Designing a minibinder for a Bacillota helix-turn-helix transcriptional regulator

Target sequence: MKRLRLIKARKSRGWTQAQTADKLGITPSFYGMIEQGARNPRLPLALAMEALFGLPASELFPDLFFGNKPNVTLPSMGHDATDKHADALDATGTE

Starting binder sequence: MSFEERMAAEMARRTLEKYPELRKRWSEREVYELMLFLVRRGWVRSEEQYGPMIDWVGEDLKALQ

This is the structural model for those sequences.
Amino acid sequence: MKRLRLIKARKSRGWTQAQTADKLGITPSFYGMIEQGARNPRLPLALAMEALFGLPASELFPDLFFGNKPNVTLPSMGHDATDKHADALDATGTE
Amino acid sequence: MSFEERMAAEMARRTLEKYPELRKRWSEREVYELMLFLVRRGWVRSEEQYGPMIDWVGEDLKALQ
Repeated sequence: MKRLRLIKARKSRGWTQAQTADKLGITPSFYGMIEQGARNPRLPLALAMEALFGLPASELFPDLFFGNKPNVTLPSMGHDATDKHADALDATGTE
Repeated sequence: MSFEERMAAEMARRTLEKYPELRKRWSEREVYELMLFLVRRGWVRSEEQYGPMIDWVGEDLKALQ
């Protein structure tokens, strides 16, 4: 199912999927799949998305908080973003 | 031990029970600290959220190995 609050949050900022993906350090295709609920963010990306949109992850991804099957997701960013918030966006690849 | 710490400890223990392969790279203390961080951010407020959160964290850490 589409993650309607996530889509709304992006559109309220006037951002395309590609612009949003760039801010998060992931591909536009992967970002689009996250909006459709076809892929799930890993925890560091979910935290970065909370910060980017100023909304709780439970509103952005309600299916992951209230009993939906998680999918395996691709790594999309560095792995030390939880407490430091330094630039969670590693360039491109896996770590 | 605070309520938040008890929640985090229980979820960390259950995560390693459900995903025992995680012990190869992750200690119970490391999983506990992650769970406590998530609890303190408001990601888990009641026991009905434990299952989904254990699944998300467990699958995520498994994929990192």

All structures and outcomes here come from computer prediction, and none has been measured in an experiment.

1. What does E59K do in the binder's fourth helix? It is predicted to be harmless, ranking about level with the start. The binder shifts on the target, but neither glutamate nor lysine makes a steady contact, which may be why reversing the charge matters little. The starting design remains the current lead.

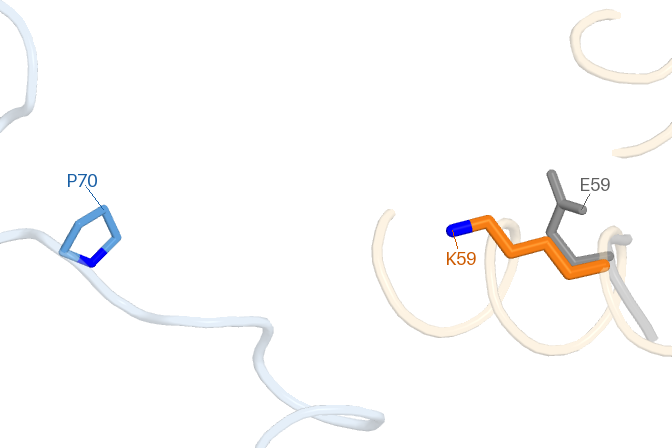
E59K near target Pro70, with the old side chain in gray, the new one in orange and the target in blue. Throughout, dashed lines are the polar contacts of just the one model drawn; the text counts only contacts that most of the models share.

2. How does D60N/L64F, in the same helix, fare? It ranks worse and is dropped. Binder Asp60 lies against target Arg42 and Leu43 and hydrogen-bonds to the Leu43 backbone, while binder Leu64 only grazes Arg42. The mutant cannot be placed reliably. Losing a negative charge beside the arginine could be responsible, as could adding a bulky ring.

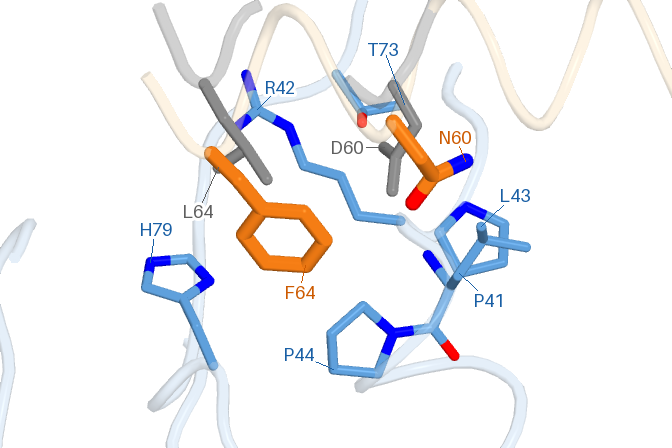
D60N/L64F laid onto the earlier pose, with target Pro41, Arg42, Leu43 and Pro44.

3. What about Q49M/L64T, toward opposite ends of that helix? The pair is predicted to be harmless. In a shifted pose, binder Met49 touches target Phe65 as well as Phe66, where glutamine touched only Phe66, and binder Thr64 hydrogen-bonds to target Arg42. The added contacts bring no net gain, and neither replacement is kept.

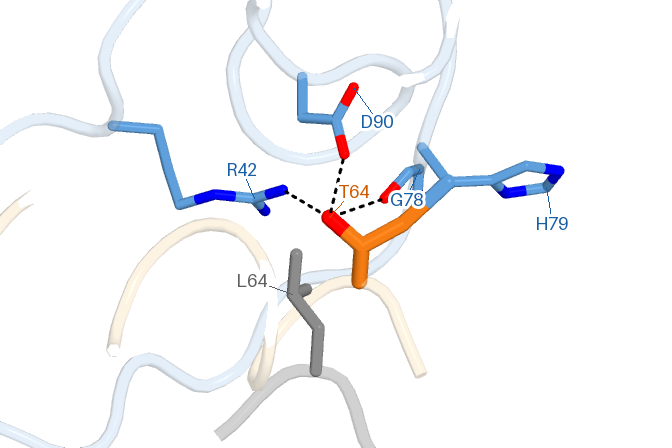
L64T with target Arg42, Gly78, His79 and Asp90.

4. Does M53Y/L64R alter the ranking? Yes, it ranks worse and is set aside. Binder Met53 rests on target Phe65, binder Leu64 lies near target Arg42, and the mutant has no dependable pose. A rigid tyrosine may fit less well than flexible methionine, or the new arginine may repel the target's.

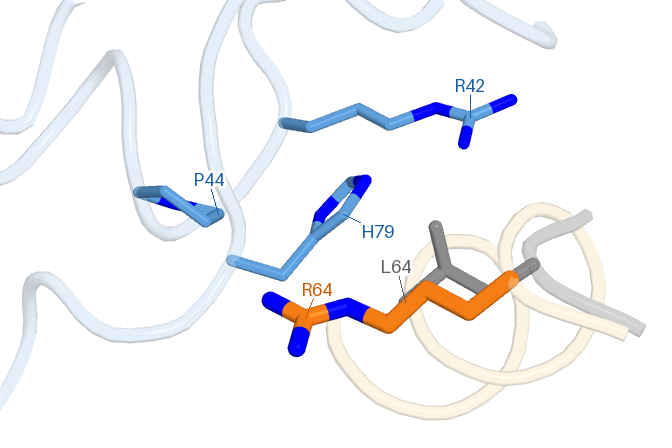
L64R laid onto the earlier pose, with target Arg42, Pro44 and His79.

5. What happens when R41K/L64A changes both the third and fourth helices? The mutant ranks better and becomes the current lead. Binder Lys41 keeps arginine's packing on target Leu47 and its salt bridge to Glu50, while binder Ala64 still only brushes target Arg42. The pose shifts, and binder Trp43 loses touch with target Leu43. These contacts do not explain the gain or show which replacement supplies it.

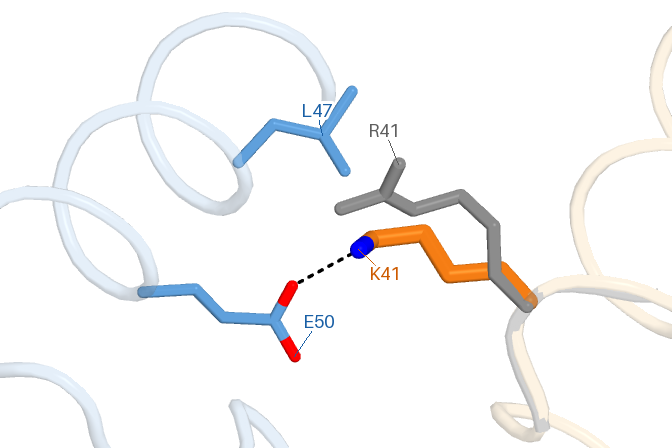
R41K with target Leu47 and Glu50, the old binder laid onto the new pose.

6. How does the fourth helix respond to W56E/E59F? The pair is predicted to destabilize the complex severely, leaving no reliable pose, and is discarded. Binder Trp56 hydrogen-bonds to the backbone of target Pro41 and packs against target Leu43, Ala46, Leu64 and Phe65, whereas binder Glu59 just skims target Thr92. Putting a charge in the tryptophan's greasy site is the likelier cause, though it is not tested alone.

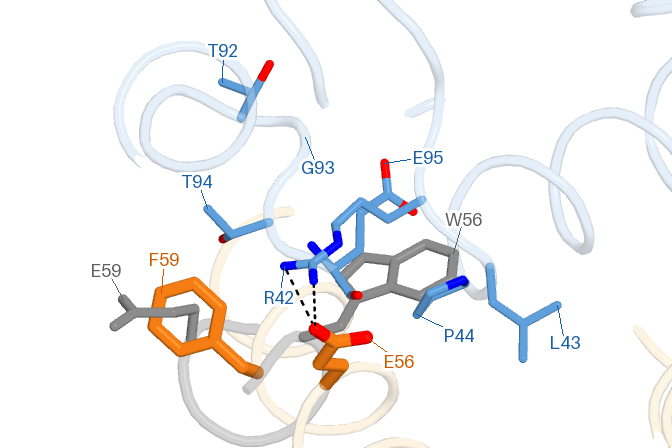
W56E/E59F with target Arg42, Leu43, Pro44 and Thr92 through Glu95.

7. What comes of W43R/P52M, in the loop before the fourth helix and in the helix itself? It ranks far worse, so the current lead stands. Binder Trp43 covers target Leu47, Ala57 and Phe65 and both touches and hydrogen-bonds to Glu50. Binder Pro52 sits against target Phe65, Phe66 and Gly67. The mutant's placement is uncertain, perhaps because two compact ring systems give way to flexible chains on a largely nonpolar surface.

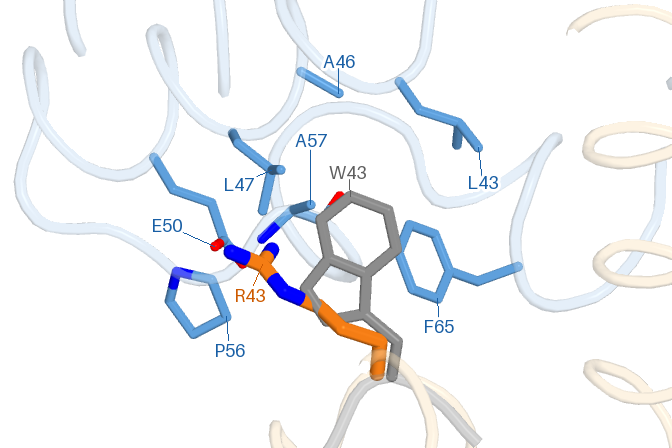
W43R laid onto the earlier pose, with target Leu43, Leu47, Glu50, Ala57 and Phe65.

8. Does G58A, one added methyl group in the fourth helix, make a difference? It is predicted to stabilize the complex greatly and joins the current lead. Neither residue touches the target steadily, but the pose shifts and neighboring binder Glu59 gains a hydrogen bond to target Asn40. Alanine favors a helix more than glycine does, so it may steady the segment carrying binder Trp56 and Asp60.

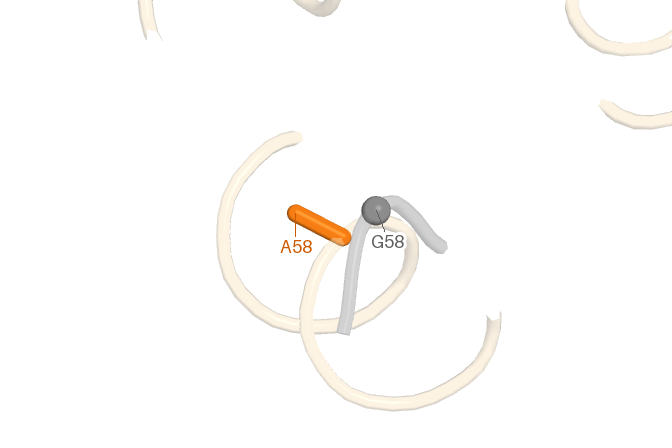
G58A, with no target residue close enough to be drawn.

9. How do the third-helix replacements F37L/L38K perform? They are predicted to be very harmful and are not kept. Binder Phe37 leans on target Leu47, and binder Leu38 lightly touches target Leu43. No trustworthy pose emerges for the mutant. A smaller side chain and a new charge could each weaken the packing against these leucines.

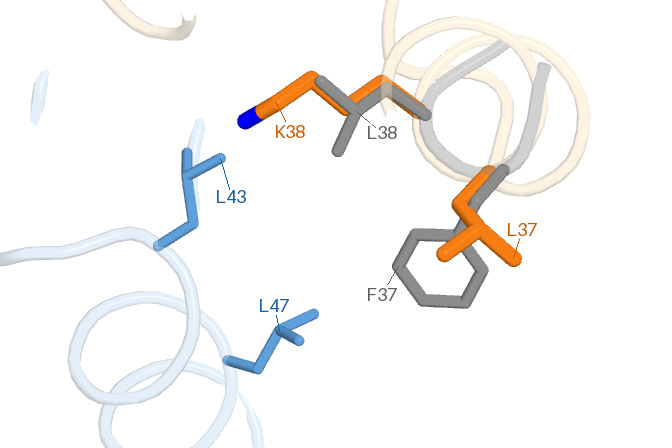
F37L/L38K laid onto the earlier pose, with target Leu43 and Leu47.

10. And M53K/W56Y, a turn apart in the fourth helix? This mutant ranks far worse, has no settled pose and is dropped. Binder Met53 and Trp56 both press on target Phe65. Lysine would bring a charge to that ring, while tyrosine, though aromatic, may not reproduce tryptophan's broad packing and its hydrogen bond to target Pro41. Their separate effects are unknown.

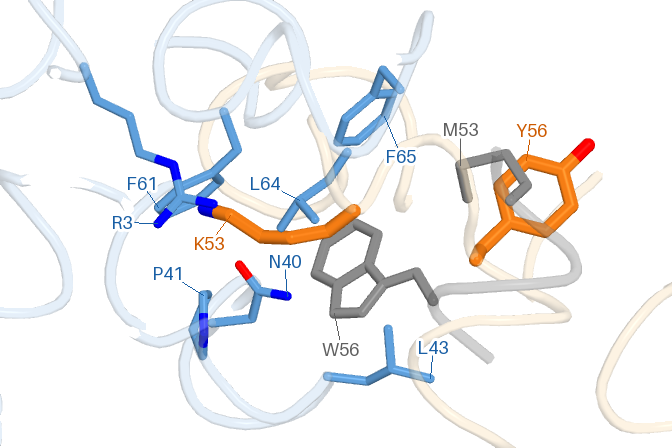
M53K/W56Y laid onto the earlier pose, with target Pro41, Leu43, Leu64 and Phe65.

11. What follows from F37I/A63G, in the third and fourth helices? The pair is predicted to destabilize the complex strongly, and the current lead stays. Binder Ile37 loses phenylalanine's steady contact with target Leu47. Binder Gly63 exchanges alanine's packing on target Arg42 for a backbone hydrogen bond. Together with mutant 9, this suggests that position 37 needs the ring's reach, although glycine may also loosen the helix.

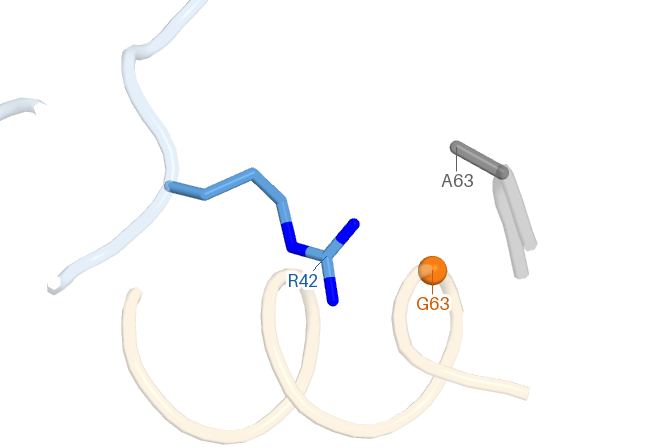
A63G with target Arg42.

12. Where does K41L/E59Y land, removing a charge from each of those helices? It is predicted to be helpful, and both replacements enter the current lead. Binder Leu41 gives up the salt bridge to target Glu50 and only grazes Leu47. Binder Glu59 touched and hydrogen-bonded to target Asn40; Tyr59 bonds to that residue's backbone and packs on both Asn40 and Arg42. Aromatic rings pair well with arginine, which could account for the gain, but neither replacement is tested alone.

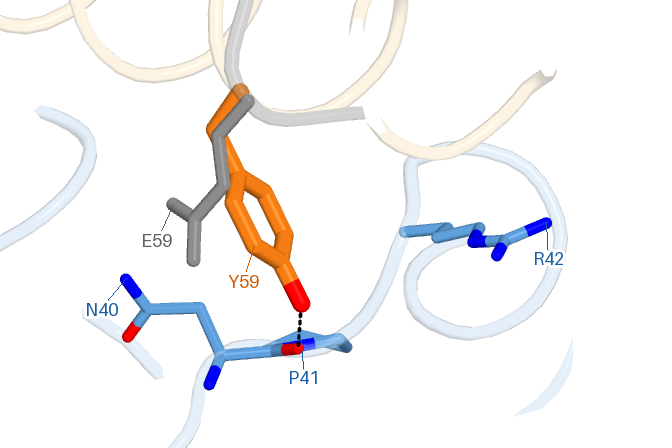
E59Y with target Asn40, Pro41 and Arg42.

13. What is the effect of L34P in the third helix together with Q49M in the fourth? L34P/Q49M ranks far worse and is discarded. Binder Pro34 loses leucine's contact with target Leu43, and binder Pro52 parts from target Gly67, while binder Met49 still meets target Phe66. Since Q49M was tolerated in mutant 3, suspicion falls on proline, which tends to break helices.

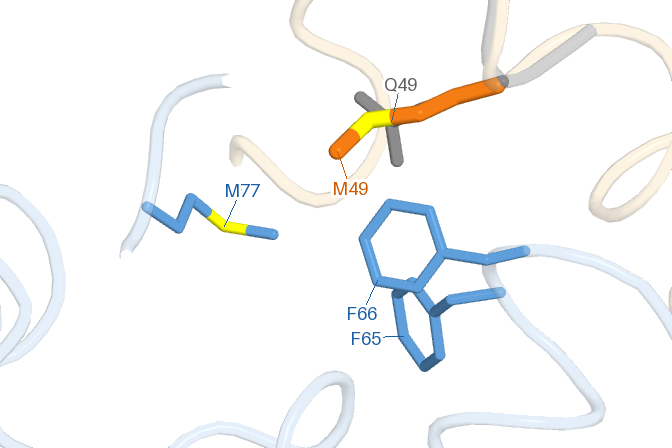
Q49M with target Phe65, Phe66 and Met77, the old binder laid onto the new pose.

14. How does L34E behave at that same third-helix position? It is predicted to be very harmful, so leucine stays. Binder Glu34 still touches target Leu43, but now sets a charged group beside a hydrocarbon side chain. The results for proline and glutamate both fit a need for a nonpolar residue that suits a helix.

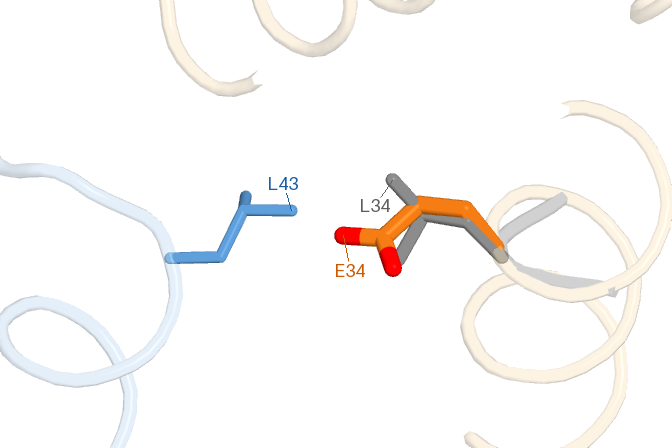
L34E with target Leu43, the old binder laid onto the new pose.

15. What does Q49W do early in the fourth helix? It ranks far worse and is not adopted. Binder Trp49 reaches target Ser58 and Phe65 in addition to the Phe66 that glutamine touched. The contacts alone do not explain the loss, though the site may accept slender glutamine or methionine more readily than a large, rigid ring.

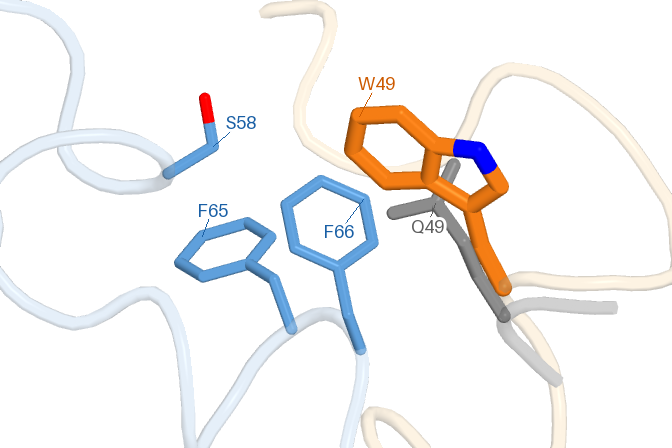
Q49W with target Ser58, Phe65 and Phe66, the old binder laid onto the new pose.

16. How does Y59I/A63L, farther along that helix, compare? It is predicted to destabilize the complex greatly, leaving the current lead in place. Binder Ile59 has no steady contact, forfeiting tyrosine's hydrogen bond to target Asn40 and its packing on Asn40 and Arg42. Binder Leu63 touches Arg42 as alanine did. The lost tyrosine contacts are a plausible cause, although leucine's bulk may contribute.

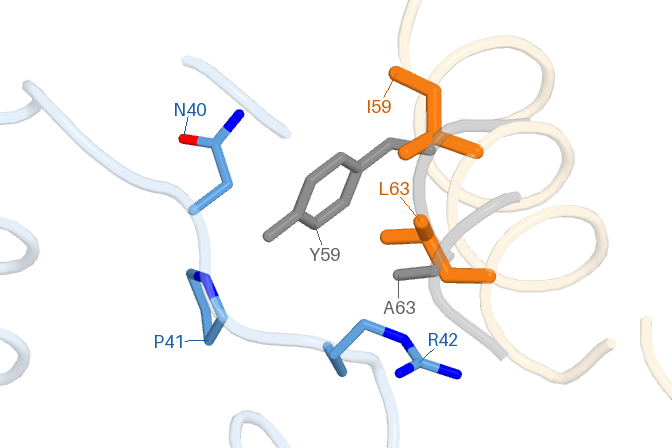
Y59I/A63L with target Asn40, Pro41 and Arg42.

17. What about M53I/A64Q, also in the fourth helix? The mutant ranks far worse and is dropped. Binder Met53 packs against target Phe65, but Ile53 only brushes target Leu64 and Phe65. Binder Gln64 grazes target Arg42 just as alanine did. Methionine's long, unbranched shape may matter, although every replacement of it came with a second change.

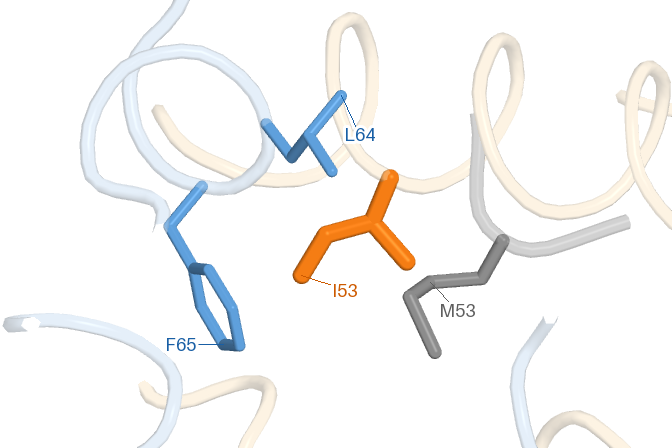
M53I with target Leu64 and Phe65.

The best design overall is mutant 12, which carries K41L/E59Y on top of G58A and L64A, making R41L/G58A/E59Y/L64A relative to the start. It ranks far better than the starting design, and its interface is predicted with confidence.

Final binder sequence: MSFEERMAAEMARRTLEKYPELRKRWSEREVYELMLFLVRLGWVRSEEQYGPMIDWVAYDLKAAQ

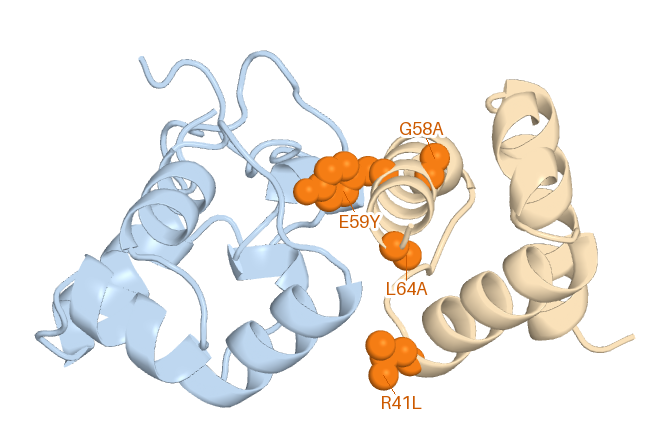
The final complex, with the target in pale blue, the binder in pale orange and side chains that differ from the start as orange spheres.

The predictions favor a binder that covers the target's nonpolar patch around Leu43, Ala46, Leu47, Phe65 and Phe66. Binder tryptophans at 43 and 56 make the broadest contacts, with Trp56 also bonding to the backbone of target Pro41. Around them, binder Leu34 and Leu38 meet target Leu43, binder Phe37 meets target Leu47, and binder Pro52 and Met53 meet target Phe65. A slender side chain at binder position 49 suits target Phe66.

At the polar edge, the predictions favor binder Tyr59 against target Asn40 and Arg42, binder Asp60 beside target Arg42 and bonded to the Leu43 backbone, and alanines at binder positions 63 and 64. Alanine is also strongly preferred to glycine at binder position 58, despite making no steady contact, while the salt bridge to target Glu50 appears dispensable. The predictions argue against charges on the nonpolar patch, smaller substitutes for the binder's aromatic residues, proline at binder position 34 and tryptophan at 49. Many of these preferences rest on paired replacements, so those shown singly, at binder positions 34, 49 and 58, are the clearest.